Reading an antibody interface on an N-acetyltransferase domain

The target is an N-acetyltransferase domain-containing protein from Priestia koreensis: MKKDKSDEQWIEQVLEEYWGGTTMVTRGVSHHLLQYPAWIAKKGDQPSGVLIYRMEQNECEILLLQSFDKYKGVGTQLLSTFLQSVQHEAERIWLITSNDNLDALRFYQKRHFSLTHVNVGAITRARETKSSIPLTGYYGIPIKDELQLTYDKQ

The starting binder is an antibody Fv, a paired heavy-chain and light-chain variable domain: VH: QVQLQESGPGLVKPSQTLSLTCTVSGGYSFFSGLYWSWIRQPPGKGLEWIGVILNEDYTNYSPSLKSRVSISWDTSKNQFSLKLSSVTPADTAVYYCARLNRGNYRNLFDYWGQGTMVTVSS VL: QSALTQPPSVSGTPGQSVTISCAGANNDVGGFNSVSWYQQLPGTAPKLMIYKVSTRPSGIPDRFSGSKSGNTASLTISGLQAEDEADYYCASYNTDGQWVFGTGTKLTVL

In silico complex, binder last:
């Protein structure tokens, strides 16, 4: 379900707690995430997940997918409903994740996304000006590369 | 809201294994960069990091405790546990569990349990 | 693995500023900006005050600020208040992939 103004406070709280703010950088571009459209998953009146995306010139980038249901299904349902809504309007649907994020790689590849580009060393270079980026990430894996996953249209 | 609660025996005899459990409520999410940690504080002294668990496939421990410590996760109960073997009175401390939030390249312990005192004495 | 070095105590009067230092090696503090600060009131669990050297989480007063120079991080408390009397700990994720706490500083408000 698409967000409305009543959802923005909850989205901001999610962004602050789990992402450290409302700004995200992908491919060197800064995104003010509250300016973008979003889909909200709800259990009754309680929000349980959010997908934030941007659409430009028939290109769609998924900027963030976050869910809070420990027994799964919220992230999958949110992604599935979103893709059914936009796949005939966008020529390409894609996202960026880091090389250490194995759970995202597994999640999206099982749901019809393919790895289509690797920007080798992109995060290593970003660390030269953003020294807060840690050397190791998920599973103790060195954080080095940006990975592009692209949706395989059905 | 996220809550963490330590549980386990408050008294352990030397040479035995100290065993604690942390119950987590309200704090899990998908793709979030959350790890789960044990930290201890001997009476009148500072905080000492013990170790961290991401999931069944990844743990990391303080070098000084590595040979005696294990941390495990029970997904069905939303709990993680500490075992510290061959304890001595030097292991007497308040033991905290904490959430380690590494989302978006951060490193912070944002939620802590209340702590549980464990005394190692004969 | 050595703890980060903090002064054992600092003191100030209400309305003053105090600064608590946290010193380590390049692989602990100077190598990247991961330092966080925790306040521990007597008999309670630590509370996050600052992360990523200088970032305040929501709900932390702006009189708490953090900085880093070389291998030393600092927590500054301006406009000191009686409720600020506590123990303060820094922590860092070091280049060896481990978390290291500081030795702790007792702040006394006179």
């Amino acid at each position: 379900m698409k967000k409305d103004k009543s959802d923005e406070q909850w989205i901001e709280q999610v962004l602050e707690e789990y992402w450290g703010g409302t700004t995200m950088v992908t491919r060197g571009v800064s995104h003010h995430l509250l300016q973008y459209p979003a889909w909200i998953a709800k259990k009754g009146d309680q929000p349980s997940g959010v997908l934030i995306y941007r659409m430009e010139q028939n290109e769609c980038e998924i900027l963030l997918l976050q869910s809070f249901d420990k027994y799964k299904g919220v992230g999958t349902q949110l992604l599935s409903t979103f893709l059914q809504s936009v796949q005939h309007e966008a020529e390409r649907i894609w996202l960026i994740t880091s090389n250490d994020n194995l759970d995202a790689l597994r999640f999206y590849q099982k749901r019809h996304f393919s790895l289509t580009h690797v920007n080798v060393g992109a995060i290593t270079r970003a660390r030269e000006t953003k020294s807060s980026i840690p050397l190791t990430g998920y599973y103790g894996i060195p954080i080095k590369d940006e990975l592009q996953l692209t949706y395989d249209k059905q | 809201q996220v809550q963490l609660q330590e549980s386990g025996p408050g008294l352990v005899k030397p040479s035995q294994t100290l065993s604690l459990t942390c119950t987590v409520s309200g704090g899990y999410s998908f793709f979030s960069g959350l790890y789960w940690s044990w930290i201890r504080q001997p009476p009148g002294k500072g905080l000492e990091w013990i170790g961290v668990i991401l999931n069944e496939d990844y743990t990391n421990y303080s070098p000084s405790l590595k040979s005696r410590v294990s941390i495990s996760w029970d997904t069905s109960k939303n709990q993680f546990s500490l075992k510290l073997s061959s304890v001595t009175p030097a292991d007497t401390a308040v033991y905290y569990c904490a959430r380690l939030n590494r989302g978006n390249y951060r490193n912070l312990f944002d939620y802590w349990g209340q702590g549980t005192m464990v005394t190692v004495s004969s | 693995q050595s703890a980060l070095t903090q002064p054992p105590s600092v003191s100030g009067t209400p309305g003053q500023s105090v600064t608590i230092s946290c010193a380590g090696a390049n692989n602990d503090v100077g190598g990247f900006n991961s330092v966080s600060w925790y306040q521990q009131l007597p008999g309670t669990a630590p509370k996050l005050m600052i992360y990523k050297v200088s970032t305040r989480p929501s709900g932390i007063p702006d009189r708490f600020s953090g900085s880093k120079s070389g291998n030393t991080a600092s927590l500054t408390i301006s406009g000191l208040q009686a409720e600020d009397e506590a123990d303060y700990y820094c922590a860092s994720y070091n280049t060896d992939g481990q978390w290291v706490f500081g030795t702790g500083t007792k702040l006394t408000v006179l």

The heavy chain meets target residues E17 to G20, Q66 to F68 and a patch around F107. Both chains reach a mostly looped stretch from S131 to I143. Numbering runs sequentially along each chain, without an antibody scheme. Every structure here, like every gain, loss or tie, is a computed estimate rather than a measurement. Each trial modifies the parent, meaning the best design so far.

What happens with heavy-chain F31→W + R99→W + Y111→S and light-chain Y51→R? The design ranks lower, and the binder shifts position. In CDR-H1, F31 rests against target D103, A104 and F107, whereas the larger tryptophan only grazes L65 and D103. In CDR-H3, W99 lies against target Y18 but gives up arginine's hydrogen bond to it and the salt bridge to E17. S111 loses a faint touch on E17, while framework R51 gains a hydrogen bond to the G20 backbone. The lost packing and charge pairing may both matter.

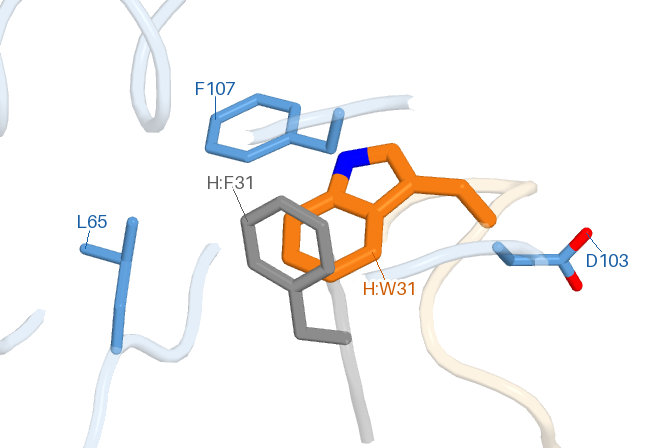
Heavy-chain F31→W near target L65, D103 and F107, with the old binder overlaid on the new pose, the old side chain gray, the new one orange and target residues blue. These views use one predicted model apiece and draw its polar contacts as dashes; the text goes by what most predictions agree on, which may be fewer bonds.

How does heavy-chain Y28→R + F30→Y + L54→R + R99→N fare? It is far less likely to bind, by the model, which finds no reliable placement for it. In the parent, Y28 leans on target K70, F30 on F107, and L54 of CDR-H2 on Y139, while R99 pairs with E17. An arginine beside a lysine could be repelled, but without a trustworthy structure the cause stays open.

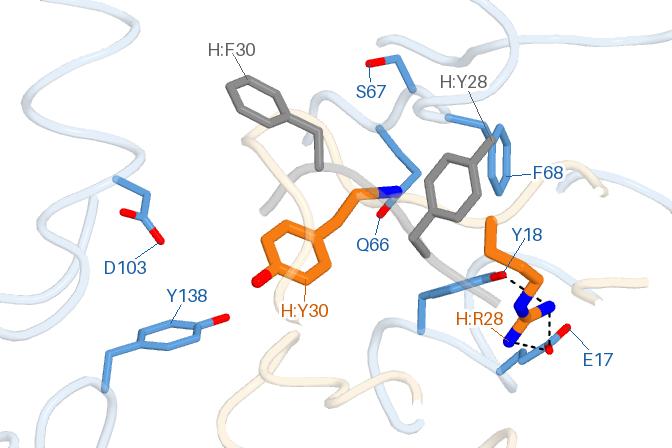
Heavy-chain F30→Y and Y28→R, with target residues including Y18, Q66, S67 and F68.

What does heavy-chain Y105→L do alone? Predicted affinity decreases. This CDR-H3 tyrosine covers target I133, P134 and I143, and leucine keeps the isoleucines but misses the proline. Light-chain Y93 also loses its hydrogen bond to target T136. In this parent, the ring may help seat the neighboring loops.

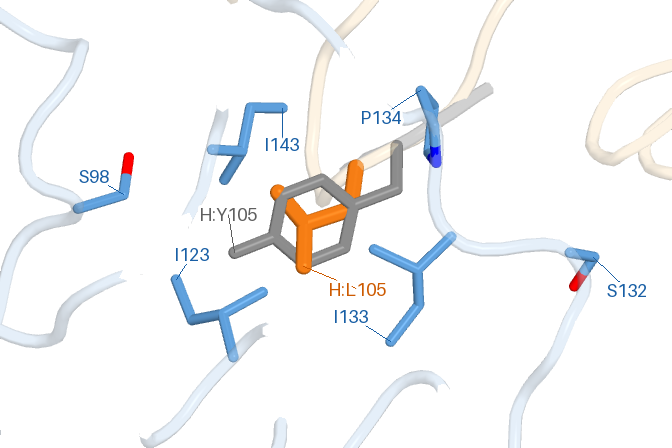
Heavy-chain Y105→L among target I133, P134 and I143.

And heavy-chain F30→M + L54→V + R102→Y? The combination is computed to be unfavorable. M30 keeps the backbone bonds to target Q66 and S67 and the packing on F107, adding L65 and G75. V54 still meets Y139. In CDR-H3, Y102 retains the bond to the T136 backbone and settles against G137 and Y138. These local contacts do not explain the decline, though heavy-chain G33 and Y35 lose hydrogen bonds to Y138 and G137, suggesting a cost nearby.

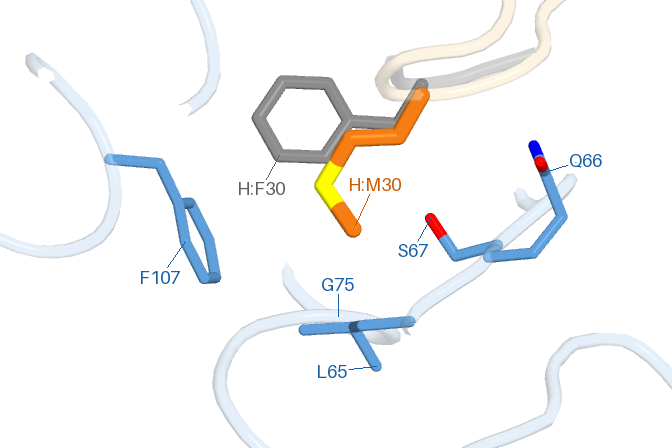
Heavy-chain F30→M beside target L65, Q66, S67, G75 and F107.

Where does heavy-chain F31→L lead? Predicted affinity increases, and this design becomes the parent. Leucine touches the same target residues as phenylalanine: D103, A104 and F107. Elsewhere, heavy-chain R102 gains packing and a hydrogen bond to the backbone at G137. A smaller hydrophobic side chain may let the loops settle more comfortably, which would also fit the earlier tryptophan result.

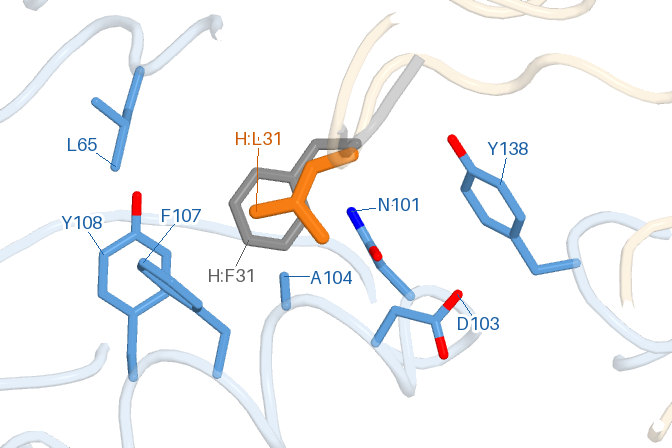
Heavy-chain F31→L, with target residues including D103, A104 and F107.

What comes of heavy-chain Y35→F + G103→R + Y105→L with light-chain Y93→E? The design ranks higher, and all four replacements carry forward. G103 in CDR-H3 scarcely reaches target Y18, but arginine packs against W19 and hydrogen-bonds to Q66, a suitable job for a long chain with a polar tip. F35 preserves the contact with Y138. L105 again misses P134, and E93 in CDR-L3 gives up tyrosine's contact with P134 and bond to T136. Heavy-chain V2, R99 and N101 gain bonds at E17 and Y18, while F30 lets go of F107. R103 is a plausible contributor, although it is not tested alone.

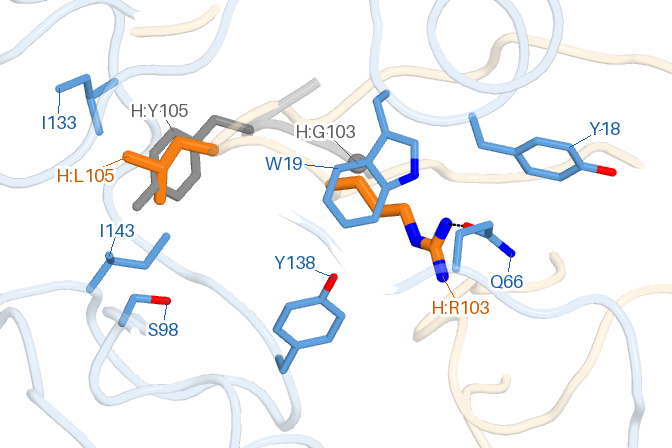
Heavy-chain Y105→L and G103→R, with target W19, Q66, I133 and I143 among the residues drawn.

Does light-chain T95→I make a difference? Predicted affinity is about the same, so the parent stays. This CDR-L3 threonine only brushes target L135 and T136. Isoleucine forms a hydrogen bond to T136 through its backbone, which asks nothing special of the side chain.

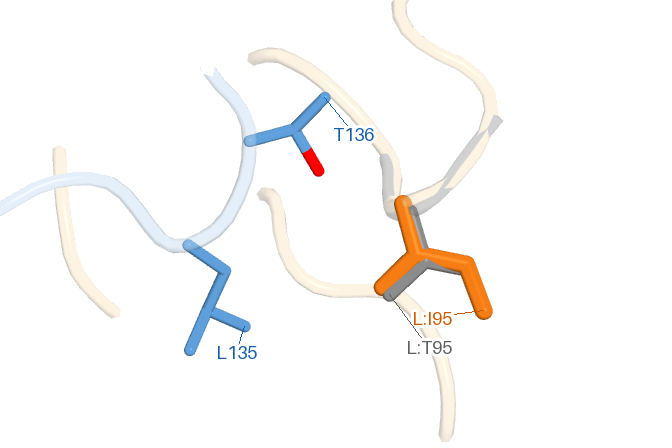
Light-chain T95→I next to target L135 and T136.

What if heavy-chain L105→Y restores the original residue? The design ranks lower. Tyrosine regains target P134, but heavy-chain N101 loses its bond to the Y18 backbone, heavy-chain R102 leaves Y138, and light-chain S34 loses its bond to the S132 backbone. Tyrosine is preferred in the starting design and leucine in this one, so the better fit apparently depends on the surrounding residues.

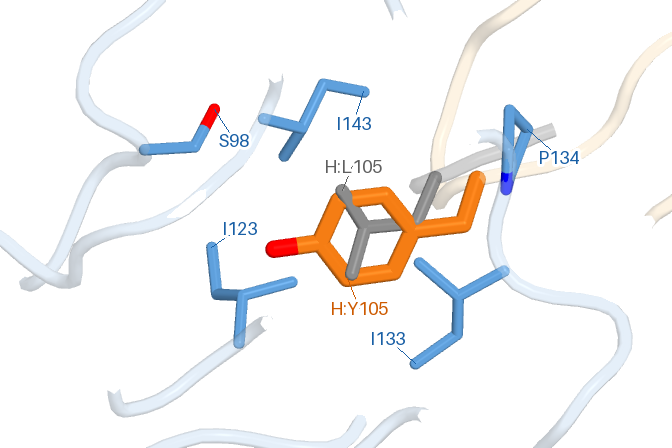
Heavy-chain L105→Y against target I133, P134 and I143.

What is the effect of heavy-chain R99→G + N104→I with light-chain G31→T? Predicted affinity is far lower, and no dependable complex emerges. In the parent, R99 bonds to the backbone of target E17 and rests on Y18, while N104 in CDR-H3 bonds to the backbones of W19 and T23. Glycine and isoleucine lack side chains that can make such bonds, a possible cause. G31 in CDR-L1 only skims L135, and threonine's effect there is unknown.

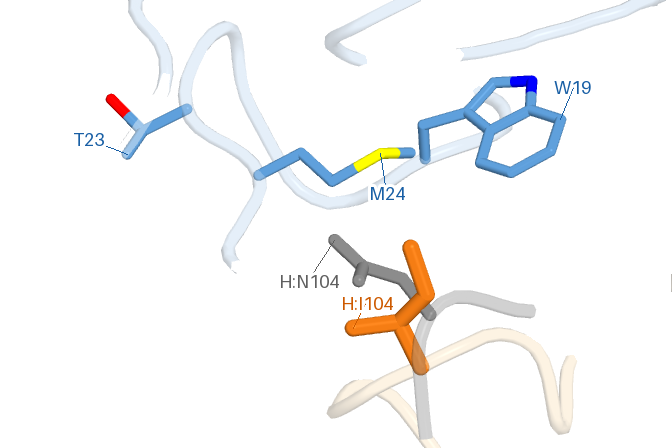
Heavy-chain N104→I with target W19, T23 and M24.

How about heavy-chain L31→F + R103→H + L105→Y and light-chain T95→I? This set is computed to be unfavorable. L31, by now only grazing target S67, gives way to a ring that meets L65, D103, A104 and F107. H103 keeps W19 and Q66 and adds Y18, Y105 adds I123 and P134, and I95 remains peripheral. The broader packing does not explain the result, but the changes at 31 and 105 both go against earlier single-replacement comparisons.

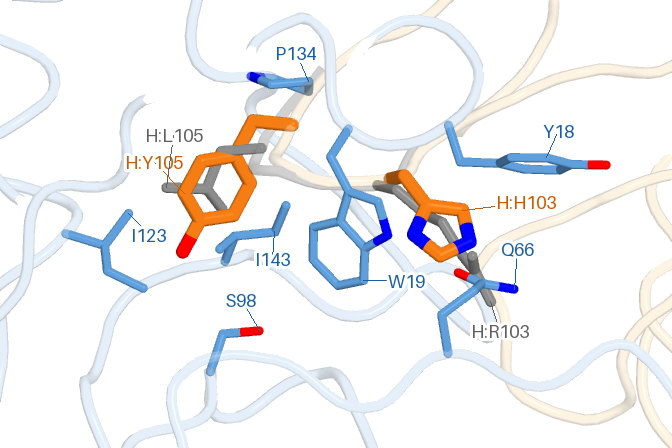
Heavy-chain L105→Y and R103→H, with target residues including Y18, W19, Q66, P134 and I143.

What follows from heavy-chain G26→M + G27→W + N104→Q with light-chain G31→W? The design is less likely to bind, by the model. In CDR-H1, M26 gains a bond to target Y18 through its backbone and packs against F68, but neither tryptophan finds a lasting partner. Q104 keeps the bond to W19 and reaches M24 while losing the bond to T23. Glutamine may be too long for that arrangement, and replacing glycines may strain the loops.

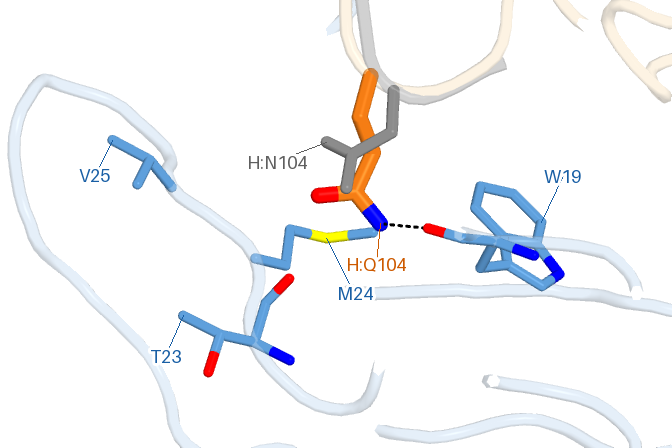
Heavy-chain N104→Q beside target W19, T23, M24 and V25.

How does light-chain N33→S compare? It ranks about level with the parent and is not kept. This CDR-L1 asparagine bonds to the backbone of target S131 and touches L135, whereas serine bonds to the backbone of I133. The loop seems to accept either small polar partner.

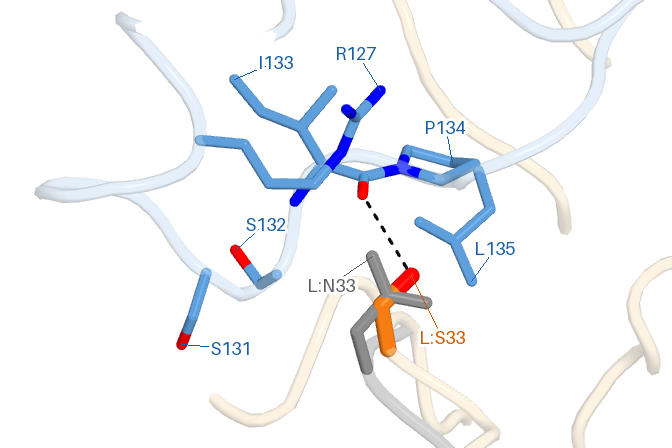
Light-chain N33→S along the target loop from S131 to L135.

What about heavy-chain S29→A with light-chain K52→E + T95→I? Predicted affinity is higher, and these replacements enter the parent. In CDR-L2, K52 merely rests on target S132, but glutamate forms a salt bridge with K130. A29 in CDR-H1 gives up serine's bond to the S67 backbone and its contact with F68, while neighboring Y28 gains a backbone bond to Y18. I95 hardly touches T136 and was neutral alone. The charge reversal is an attractive explanation, though its effect cannot be separated from that of A29.

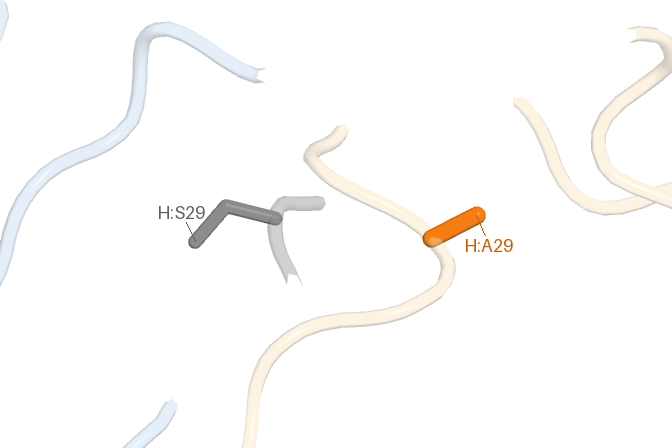
Heavy-chain S29→A, with the old binder overlaid on the new pose and no target residue near enough to draw.

What results from heavy-chain Y28→L + N55→S + R99→I? Predicted affinity decreases sharply. L28 keeps target F68 but loses both the packing and the backbone bond to Y18. In CDR-H2, S55 only just reaches Y139, which asparagine both hydrogen-bonds and packs against. I99 loses arginine's bond to the E17 backbone and finds no stable substitute. Weakening separate anchors together probably accounts for the large drop.

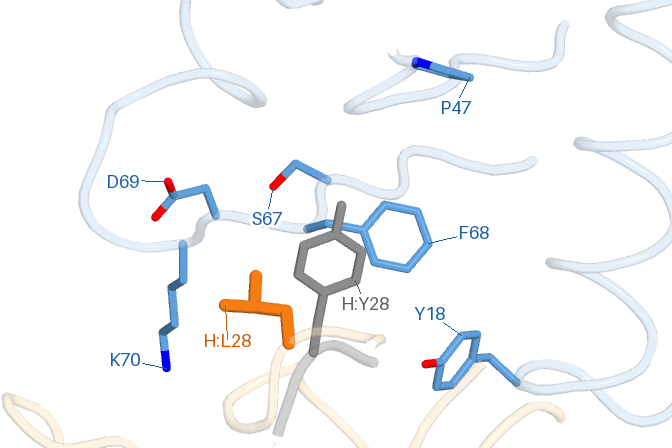
Heavy-chain Y28→L, with target residues including Y18, S67 and F68.

How does the model treat heavy-chain L54→I + D57→M + R103→I with light-chain G97→N? The design ranks lower. I54 retains target Y139 but loses Y138, and M57 in CDR-H2 drops aspartate's faint contact with Y139. I103 packs against Y18 and W19 but cannot supply arginine's bond to Q66. N97 in CDR-L3 gains a bond to T136, while heavy-chain V2 and Y28 lose theirs to E17 and Y18. The losses seem to outweigh the gains.

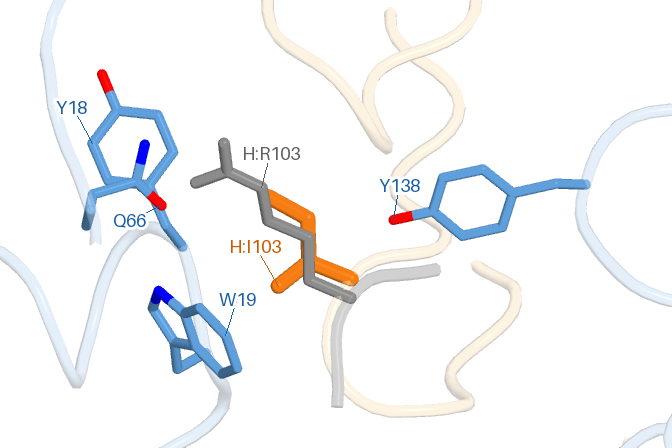
Heavy-chain R103→I among target Y18, W19, Q66 and Y138.

The best design carries heavy-chain S29→A + F31→L + Y35→F + G103→R + Y105→L and light-chain K52→E + Y93→E + T95→I. It ranks far higher than the start and has a confidently predicted interface.

Its sequence is: VH: QVQLQESGPGLVKPSQTLSLTCTVSGGYAFLSGLFWSWIRQPPGKGLEWIGVILNEDYTNYSPSLKSRVSISWDTSKNQFSLKLSSVTPADTAVYYCARLNRRNLRNLFDYWGQGTMVTVSS VL: QSALTQPPSVSGTPGQSVTISCAGANNDVGGFNSVSWYQQLPGTAPKLMIYEVSTRPSGIPDRFSGSKSGNTASLTISGLQAEDEADYYCASENIDGQWVFGTGTKLTVL

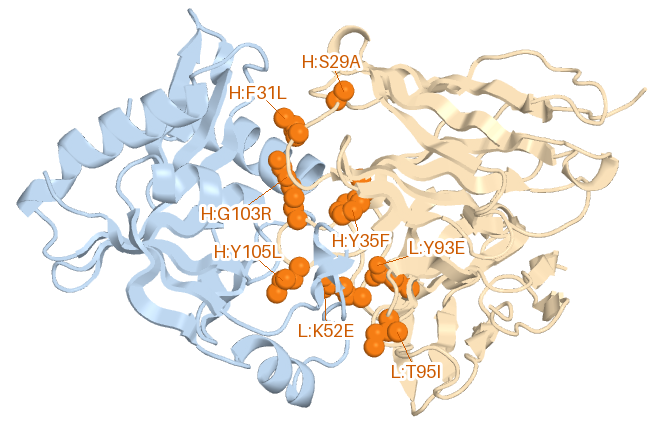
The final complex, with the target pale blue, the binder pale orange and side chains that differ from the start as orange spheres.

Against this target, the predictions favor a CDR-H3 rich in hydrogen-bond donors: heavy-chain R99, N101, N104 and R106 along the target backbone from E17 to T23, R102 at T136, and R103 spanning W19 and Q66. Every design that replaces R99, N104 or R103 ranks lower, although always alongside other replacements.

Around that core, they favor hydrophobic side chains of the right size. Heavy-chain Y28 and L31 end up against target Y18 and F68, while F35, L54 and Y58 cover Y138 and Y139, supported by a hydrogen bond from N55. Leucine suits heavy-chain 105, beside target I143, once the accompanying replacements are present. On the light chain, the best design places an acid at 52 opposite target K130; position 33 accepts asparagine or serine, and 95 threonine or isoleucine.

The predictions argue against stripping polar groups from CDR-H3, enlarging heavy-chain 31, or loading loop glycines with bulky rings that find no partner. Extra local packing is a poor guide when hydrogen bonds elsewhere are lost with it.